An arginine in a loop near the end of the target's chain, with an aspartate as its neighbour, marks one end of a site that continues across strands bearing small polar residues, leucines and another aspartate. The target is a leucine-rich repeat domain-containing protein from a Gemmatimonadota bacterium, and the binder is a nanobody.

Target sequence: MLEVFYGATDGEKWNDNTNWLTDEPLGDWYGVSTDAQGNVLALDLGDNALTGSIPAELGNLESLSSLLLHGNSGLTGPLPNDLTGTPLHTFHWYDTGLCAPTDAAFQAWLDSIRDEQGAGDCS

Starting nanobody: DVQLVESGGGLVQAGGSLRVSCAASGRIFDRWAMGWFRQAPGKEREFVAAIRGRDGKTYYADSVKGRFTISRDSAKNTVYLQMNSLKPEDTAVYYCAAGELVLDDVDEWADYVFYWGQGTQVTVSS

Modelled complex:
């Protein structure tokens, strides 16, 4: 799951990728918080030189409540619709090249997020 | 995985003081808050105090403002709650919490806490 995200965002070139793709517990990977069962609760990866696109597989993180991607100007393309499957209450993606799909379901999900700060809709 | 461990609870007479502490066994993001909730018998858990890691900003419930002081030792990843002028109504299990203080809204903070401690009993006798 996180391996696909690492590859899609060129994780080897991040500013900090400590413990990513190692056998360390997921909660010890840079920017990753988990519960006691290892479910991912938060990804805090703002201003970390991420590039590329957000893979649909990120939507499989069913406990993901906080996602910070802001300040990664090399991220491009539409956010995957699969993100609507996540229970985000915090989503910061401003200062990126990402865009939000304009379909009603995605926009309703985006509007449901308590603390949402983004880059804008896809045109 | 983060564990929060409280210590320092106990029995104290009304008007007395007590200091409780909470140590985190792992990384707490600087933009998150650490703090305290309490639950008295038969009551719902309520917010007591919080401190944000990034700037040290503090938040207090009205019922404890002026009597309790929250502080943080970032080098030890530990928060403290100094409780002065204790009253019998302060009797509760005190739970350490760490999580996202969404939009600085302490009224909703319990919904965004990611890690809870096991609790430490504070009993204030009359």
């Amino acid at each position: 799951m996180l391996e696909v995200f690492y590859g899609a965002t060129d994780g080897e070139k991040w500013n900090d990728n400590t413990n990513w793709l190692t056998d360390e517990p997921l909660g010890d990977w840079y920017g990753v918080s988990t519960d006691a069962q290892g479910n991912v609760l938060a990804l805090d990866l703002g201003d970390n030189a991420l590039t590329g696109s957000i893979p649909a597989e990120l939507g499989n993180l069913e406990s993901l409540s906080s996602l910070l991607l802001h300040g990664n100007s090399g991220l491009t393309g539409p956010l995957p619709n699969d993100l609507t499957g996540t229970p985000l209450h915090t989503f910061h993606w401003y200062d990126t090249g990402l865009c939000a799909p304009t379909d009603a379901a995605f926009q309703a999900w985006l509007d449901s997020i308590r603390d949402e700060q983004g880059a804008g809709d896809c045109s | 995985d983060v564990q929060l461990v409280e210590s320092g609870g106990g029995l104290v007479q009304a008007g007395g003081s007590l200091r409780v502490s909470c140590a985190a066994s792992g990384r707490i993001f600087d933009r998150w808050a650490m703090g305290w909730f309490r639950q008295a018998p038969g009551k719902e858990r309520e917010f007591v105090a919080a401190i944000r890691g990034r700037d040290g900003k503090t938040y207090y419930a009205d019922s404890v403002k002026g009597r309790f002081t929250i502080s943080r030792d970032s080098a030890k990843n530990t928060v403290y709650l100094q409780m002065n002028s204790l009253k019998p109504e302060d009797t509760a299990v005190y739970y350490c919490a760490a999580g996202e203080l969404v939009l600085d809204d302490v009224d909703e903070w319990a919904d965004y806490v990611f890690y809870w401690g096991q609790g430490t009993q504070v009993t204030v006798s009359s």

All structures and binding effects here come from computation, and none is measured. Numbering runs sequentially along each chain rather than by an antibody scheme, and residues are the binder's unless labelled as the target's. Each variant is built on the best design so far and compared with it.

L103->F + F114->Y, both in CDR3, is predicted to weaken the association. F103 rests on target R114 and D115, as the leucine does. Y114 stays against target L41 and S65, and its hydroxyl adds a hydrogen bond to target H89. However, E100 stops packing on target T90 and V102 leaves target R114, which may outweigh that gain. The starting design stays.

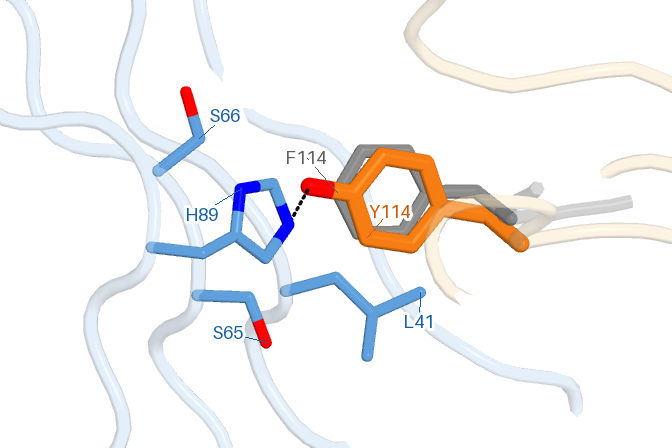
F114->Y beside target L41, S65, S66 and H89, with the old side chain gray, the new one orange and target residues blue. These views use one predicted model apiece and draw its polar contacts as dashes; the text goes by what most predictions agree on, which may be fewer bonds.

When introduced into this binder, F29->K + R31->V + E100->K greatly impairs predicted binding, leaving no reliable pose. In CDR1, F29 originally covers target G31, V32, S33 and D44, while R31 forms a salt bridge with target D44, hydrogen-bonds to target S66 and touches target L68. E100, in CDR3, hydrogen-bonds to target S66 and T90. Valine has no polar group and lysine cannot accept hydrogen bonds, so this network probably dissolves.

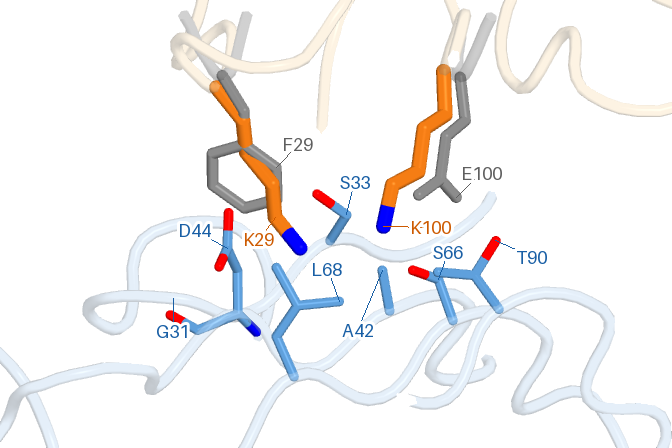
F29->K + E100->K laid onto the earlier pose, with target G31, S33, A42, D44, S66, L68 and T90.

My guess from the model is that V102->I + F114->Y leaves binding about unchanged. The larger I102 reaches target D115 as well as R114, and Y114 again bonds to target H89. Y112 and Y115 gain packing, but L103 loses target R114 and D115. The changes appear to cancel, and neither edit is kept.

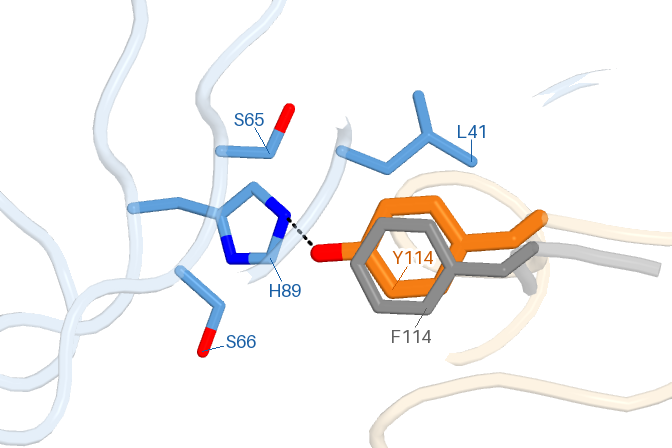
F114->Y with target L41, S65, S66 and H89.

R27->Q + F29->I, applied to CDR1, yields a much looser binder in the prediction. Position 27 has no stable contact before or after, and I29 loses the patch that the phenylalanine covers. W32 gains contacts with target S33 and A42, but R31 and E100 both lose their hydrogen bonds to target S66, suggesting a disturbance that spreads beyond the edited residues.

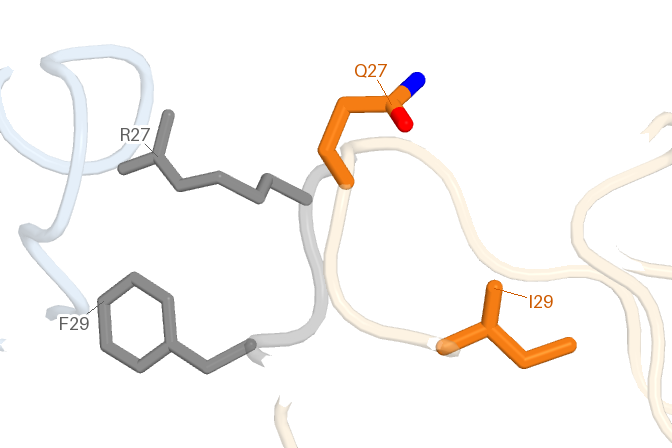
R27->Q + F29->I with the old binder laid onto the new pose and no target residue close enough to draw.

Relative to the best design so far, R27->I + Y112->N sharply weakens the modelled association, and no dependable pose emerges. R27 has no lasting contact to lose, whereas Y112 in CDR3 lies against target H89. A small amide probably replaces that ring poorly, though the edit at 27 could also contribute.

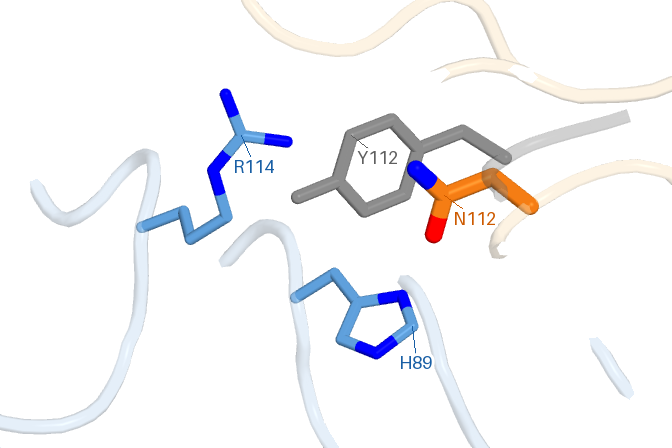
Y112->N with target H89 and R114.

R27->M + F114->K is expected to impair binding severely, again without a trustworthy pose. The original F114 packs on target L41 and S65. Lysine brings a flexible, charged chain to a hydrophobic contact, a plausible mismatch that cannot be separated from the change at 27.

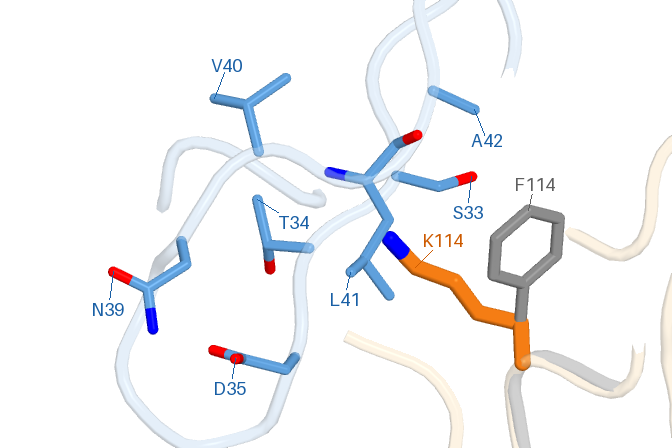
F114->K laid onto the earlier pose, with target S33, T34, D35, N39, V40, L41 and A42.

The computation suggests that F29->V + Y112->S greatly weakens binding. V29 has no persistent contact, and S112 only grazes target H89. The binder shifts: E100 finds a hydrogen bond to target S65 but stops packing on target H89 and T90, and R31 leaves target L68. Shrinking both rings together seems to unseat it.

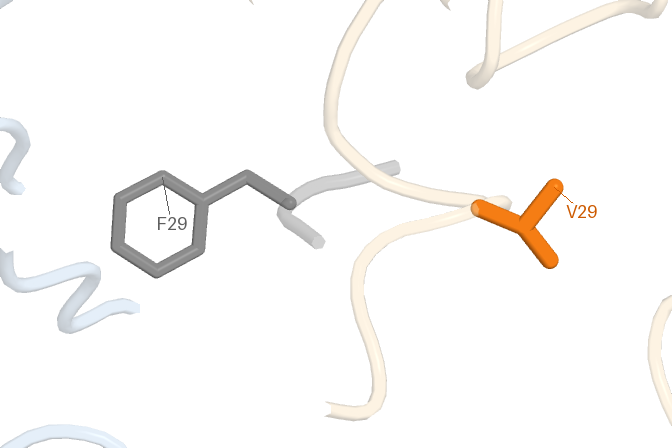
F29->V with the old binder laid onto the new pose and no target residue close enough to draw.

L103->N + F114->L yields a far looser predicted binder, with no credible pose. Asparagine offers less nonpolar surface than leucine to target R114 and D115, and L114 lacks the flat ring that meets target L41 and S65. Either loss could be responsible.

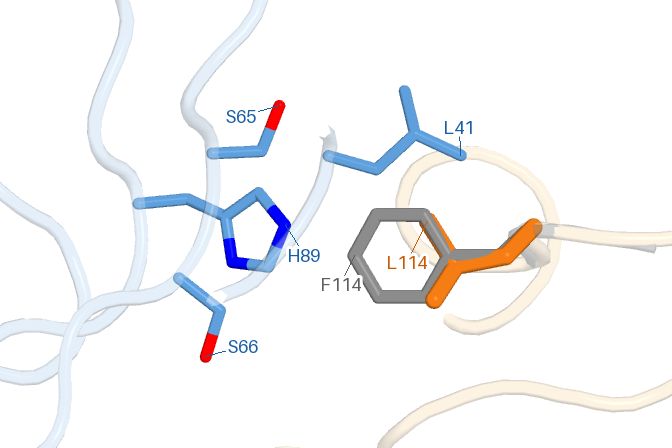
F114->L laid onto the earlier pose, with target L41, S65, S66 and H89.

R31->Q + W32->Y + E108->Q weakens the computed association considerably. Q31 retains only the packing on target L68, and Q108 in CDR3 scarcely reaches target R114, where the glutamate forms a salt bridge. Y32 trades packing on target S33 for a hydrogen bond, and Y112 gains one to target R114. These neutral bonds apparently cannot compensate for the lost charge pairs.

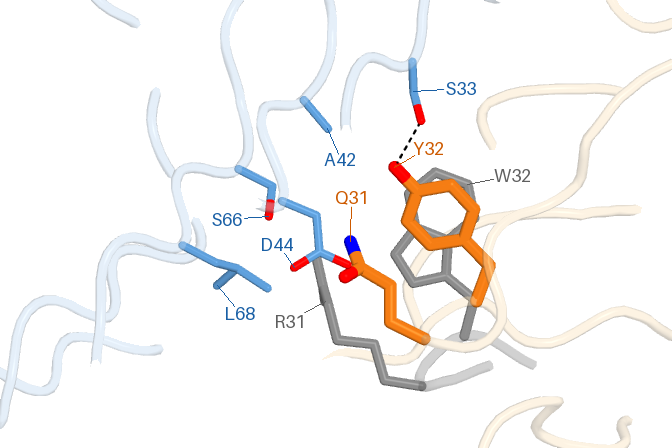
R31->Q + W32->Y with target S33, A42, D44, S66 and L68.

Introduced into CDR3, Y112->D + Y115->L badly impairs predicted binding and leaves the pose uncertain. Aspartate removes the ring lying on target H89, and leucine has no hydroxyl to continue the hydrogen bond from Y115 to the backbone of target T34. Both tyrosines may help position the loop.

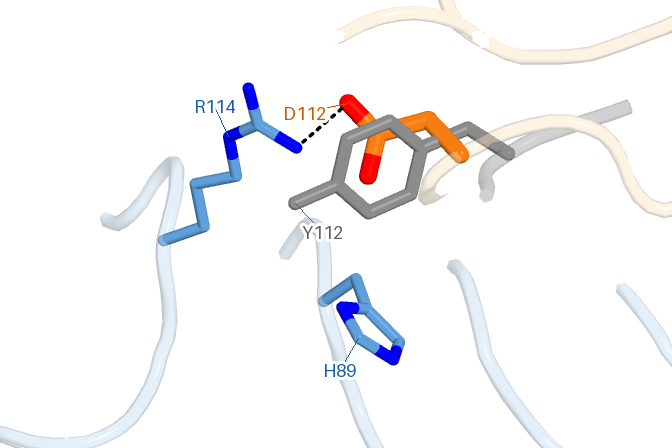
Y112->D with target H89 and R114.

My reading of the model is that V102->I + L103->F strengthens binding. I102 extends from target R114 to D115, F103 packs on both, and E100 gains a hydrogen bond to target H89. Arginine's long stem and flat tip offer a good surface for larger nonpolar side chains. Neither edit helps when paired with F114->Y instead, so their benefit seems to depend on context. Both are carried forward.

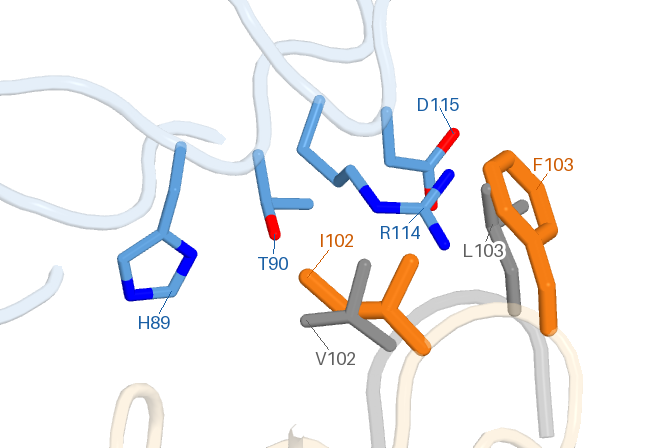
V102->I + L103->F with target H89, T90, R114 and D115.

R31->A + F103->G + F114->Y, applied to this new design, yields a much looser modelled binder. A31 hardly reaches target D44, S66 or L68, and D30 moves in beside target D44, bonding through its backbone but bringing like charges together. G103 replaces packing with a backbone hydrogen bond to target D115, and Y114 holds only target L41. The two truncations are the likelier cause.

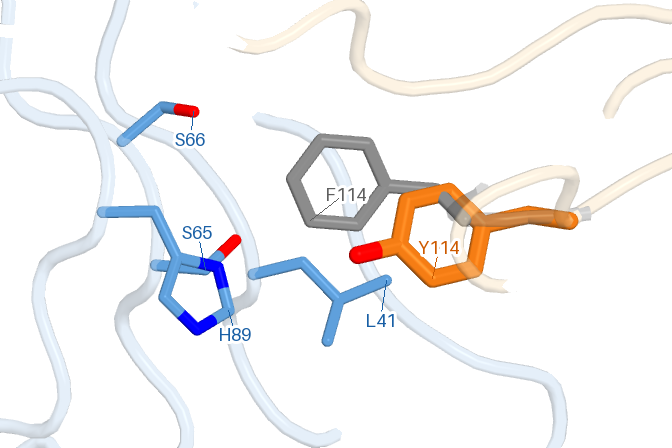
F114->Y with target L41, S65, S66 and H89.

Relative to the best design so far, F29->P + W109->F strengthens the predicted association, and both edits are kept. P29 merely brushes target S33 and D44, giving up the phenylalanine's packing, while W32 regains its contact with target S33. Position 109 in CDR3 has no stable contact either way. The contacts do not explain the gain; proline may stiffen CDR1 in a useful shape. Evidently an aromatic ring at 29 is not required.

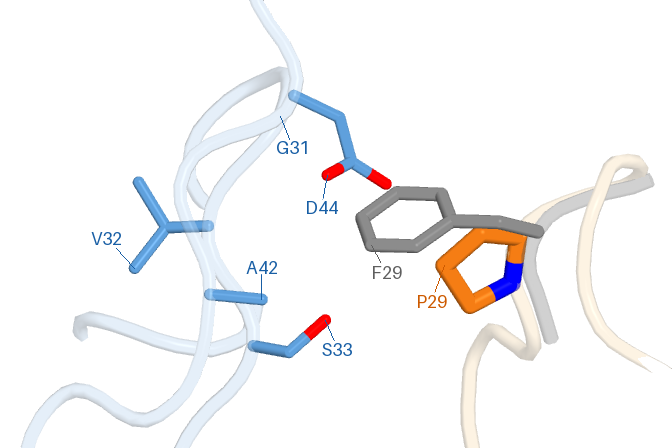
F29->P with target G31, V32, S33, A42 and D44.

When introduced into this binder, R31->K + Y112->F greatly impairs expected binding, with no reliable pose. Lysine keeps the charge but lacks the branched tip with which arginine can engage target D44 and S66 together. Phenylalanine drops the hydroxyl of Y112, which now packs on target H89 and R114. One or both of these conservative changes appears to be too much.

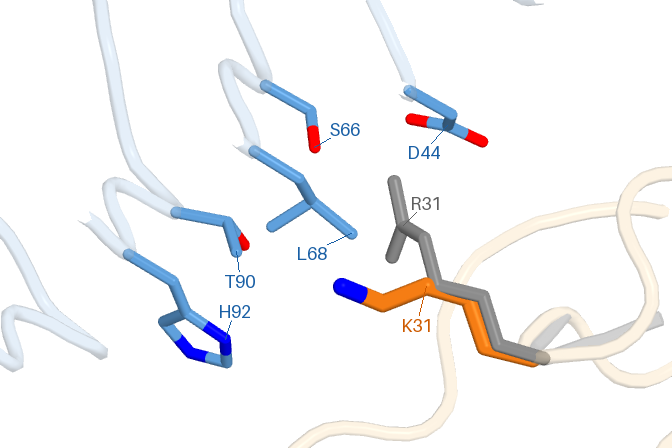
R31->K laid onto the earlier pose, with target D44, S66, L68, T90 and H92.

Going by the model, R54->Y + D105->Q + F114->Y strengthens binding, and all three are carried forward. Position 54 in CDR2 has no regular contact before or after, and Q105 in CDR3 gives up the aspartate's salt bridge to target R114. Y114 keeps target L41 and S65 and hydrogen-bonds to target H89, while E100 loses its bond to that histidine. The hydroxyl may help here, but its mixed history and the accompanying edits prevent assigning credit.

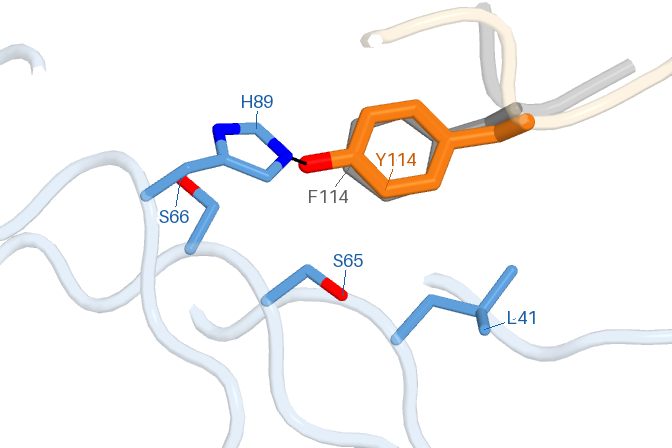
F114->Y with target L41, S65, S66 and H89.

F103->E + E108->W yields a far looser binder by prediction. E103 places a negative charge beside target D115 and loses target R114. W108 packs on that arginine but cannot form a salt bridge, and I102 slips off it. Repulsion and lost charge pairing probably outweigh a new hydrogen bond from Y112 to target R114.

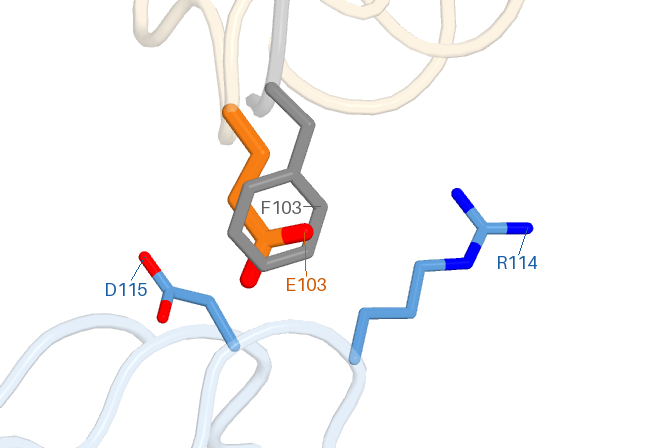
F103->E with target R114 and D115.

W32->Q + E108->D substantially weakens the modelled association. D108 preserves the salt bridge to target R114, but Q32 makes little contact with target S33, where the tryptophan packs, and R31 loses its hydrogen bond to target S66. This points toward the missing ring, although the shorter acid may also matter.

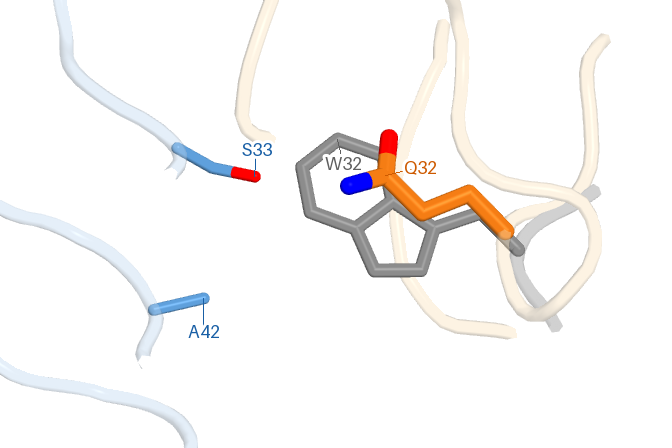
W32->Q with target S33 and A42.

The best design overall carries F29->P + R54->Y + V102->I + L103->F + D105->Q + W109->F + F114->Y. It is predicted to bind far better than the start, with a confidently modelled interface.

Final nanobody: DVQLVESGGGLVQAGGSLRVSCAASGRIPDRWAMGWFRQAPGKEREFVAAIRGYDGKTYYADSVKGRFTISRDSAKNTVYLQMNSLKPEDTAVYYCAAGELIFDQVDEFADYVYYWGQGTQVTVSS

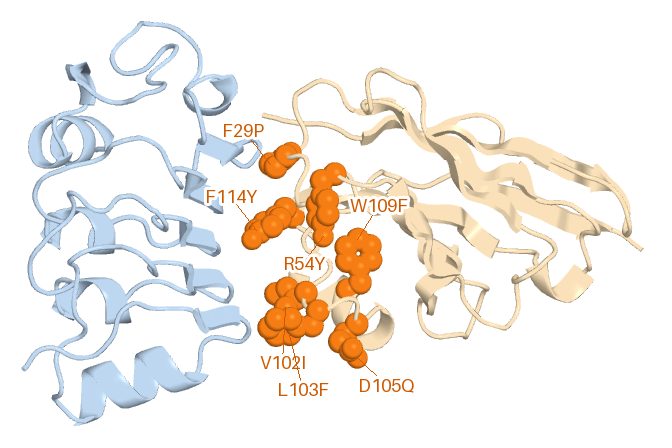
The final complex, with the target pale blue, the binder pale orange and side chains that differ from the start as orange spheres.

Allowing that every edit is tested in combination, the predictions favor a polar centre flanked by rings. Arginine at 31 pairs with target D44 and shares target S66 with E100, which also bonds to target T90. Tryptophan at 32 covers target S33. Tyrosines at 112 and 114 meet target H89, and Y114 and Y115 rest on target L41, with Y115 also bonding to the backbone of target T34. Around target R114 and D115, the models prefer bulky nonpolar residues at 102 and 103 and glutamate at 108, while the acid at 105 is dispensable. Position 29 accommodates proline or phenylalanine, whereas variants with lysine, isoleucine or valine there fare poorly. The predictions argue against replacing R31, even with lysine, removing the rings at 32, 112 or 114, and placing an acid next to target D44 or D115.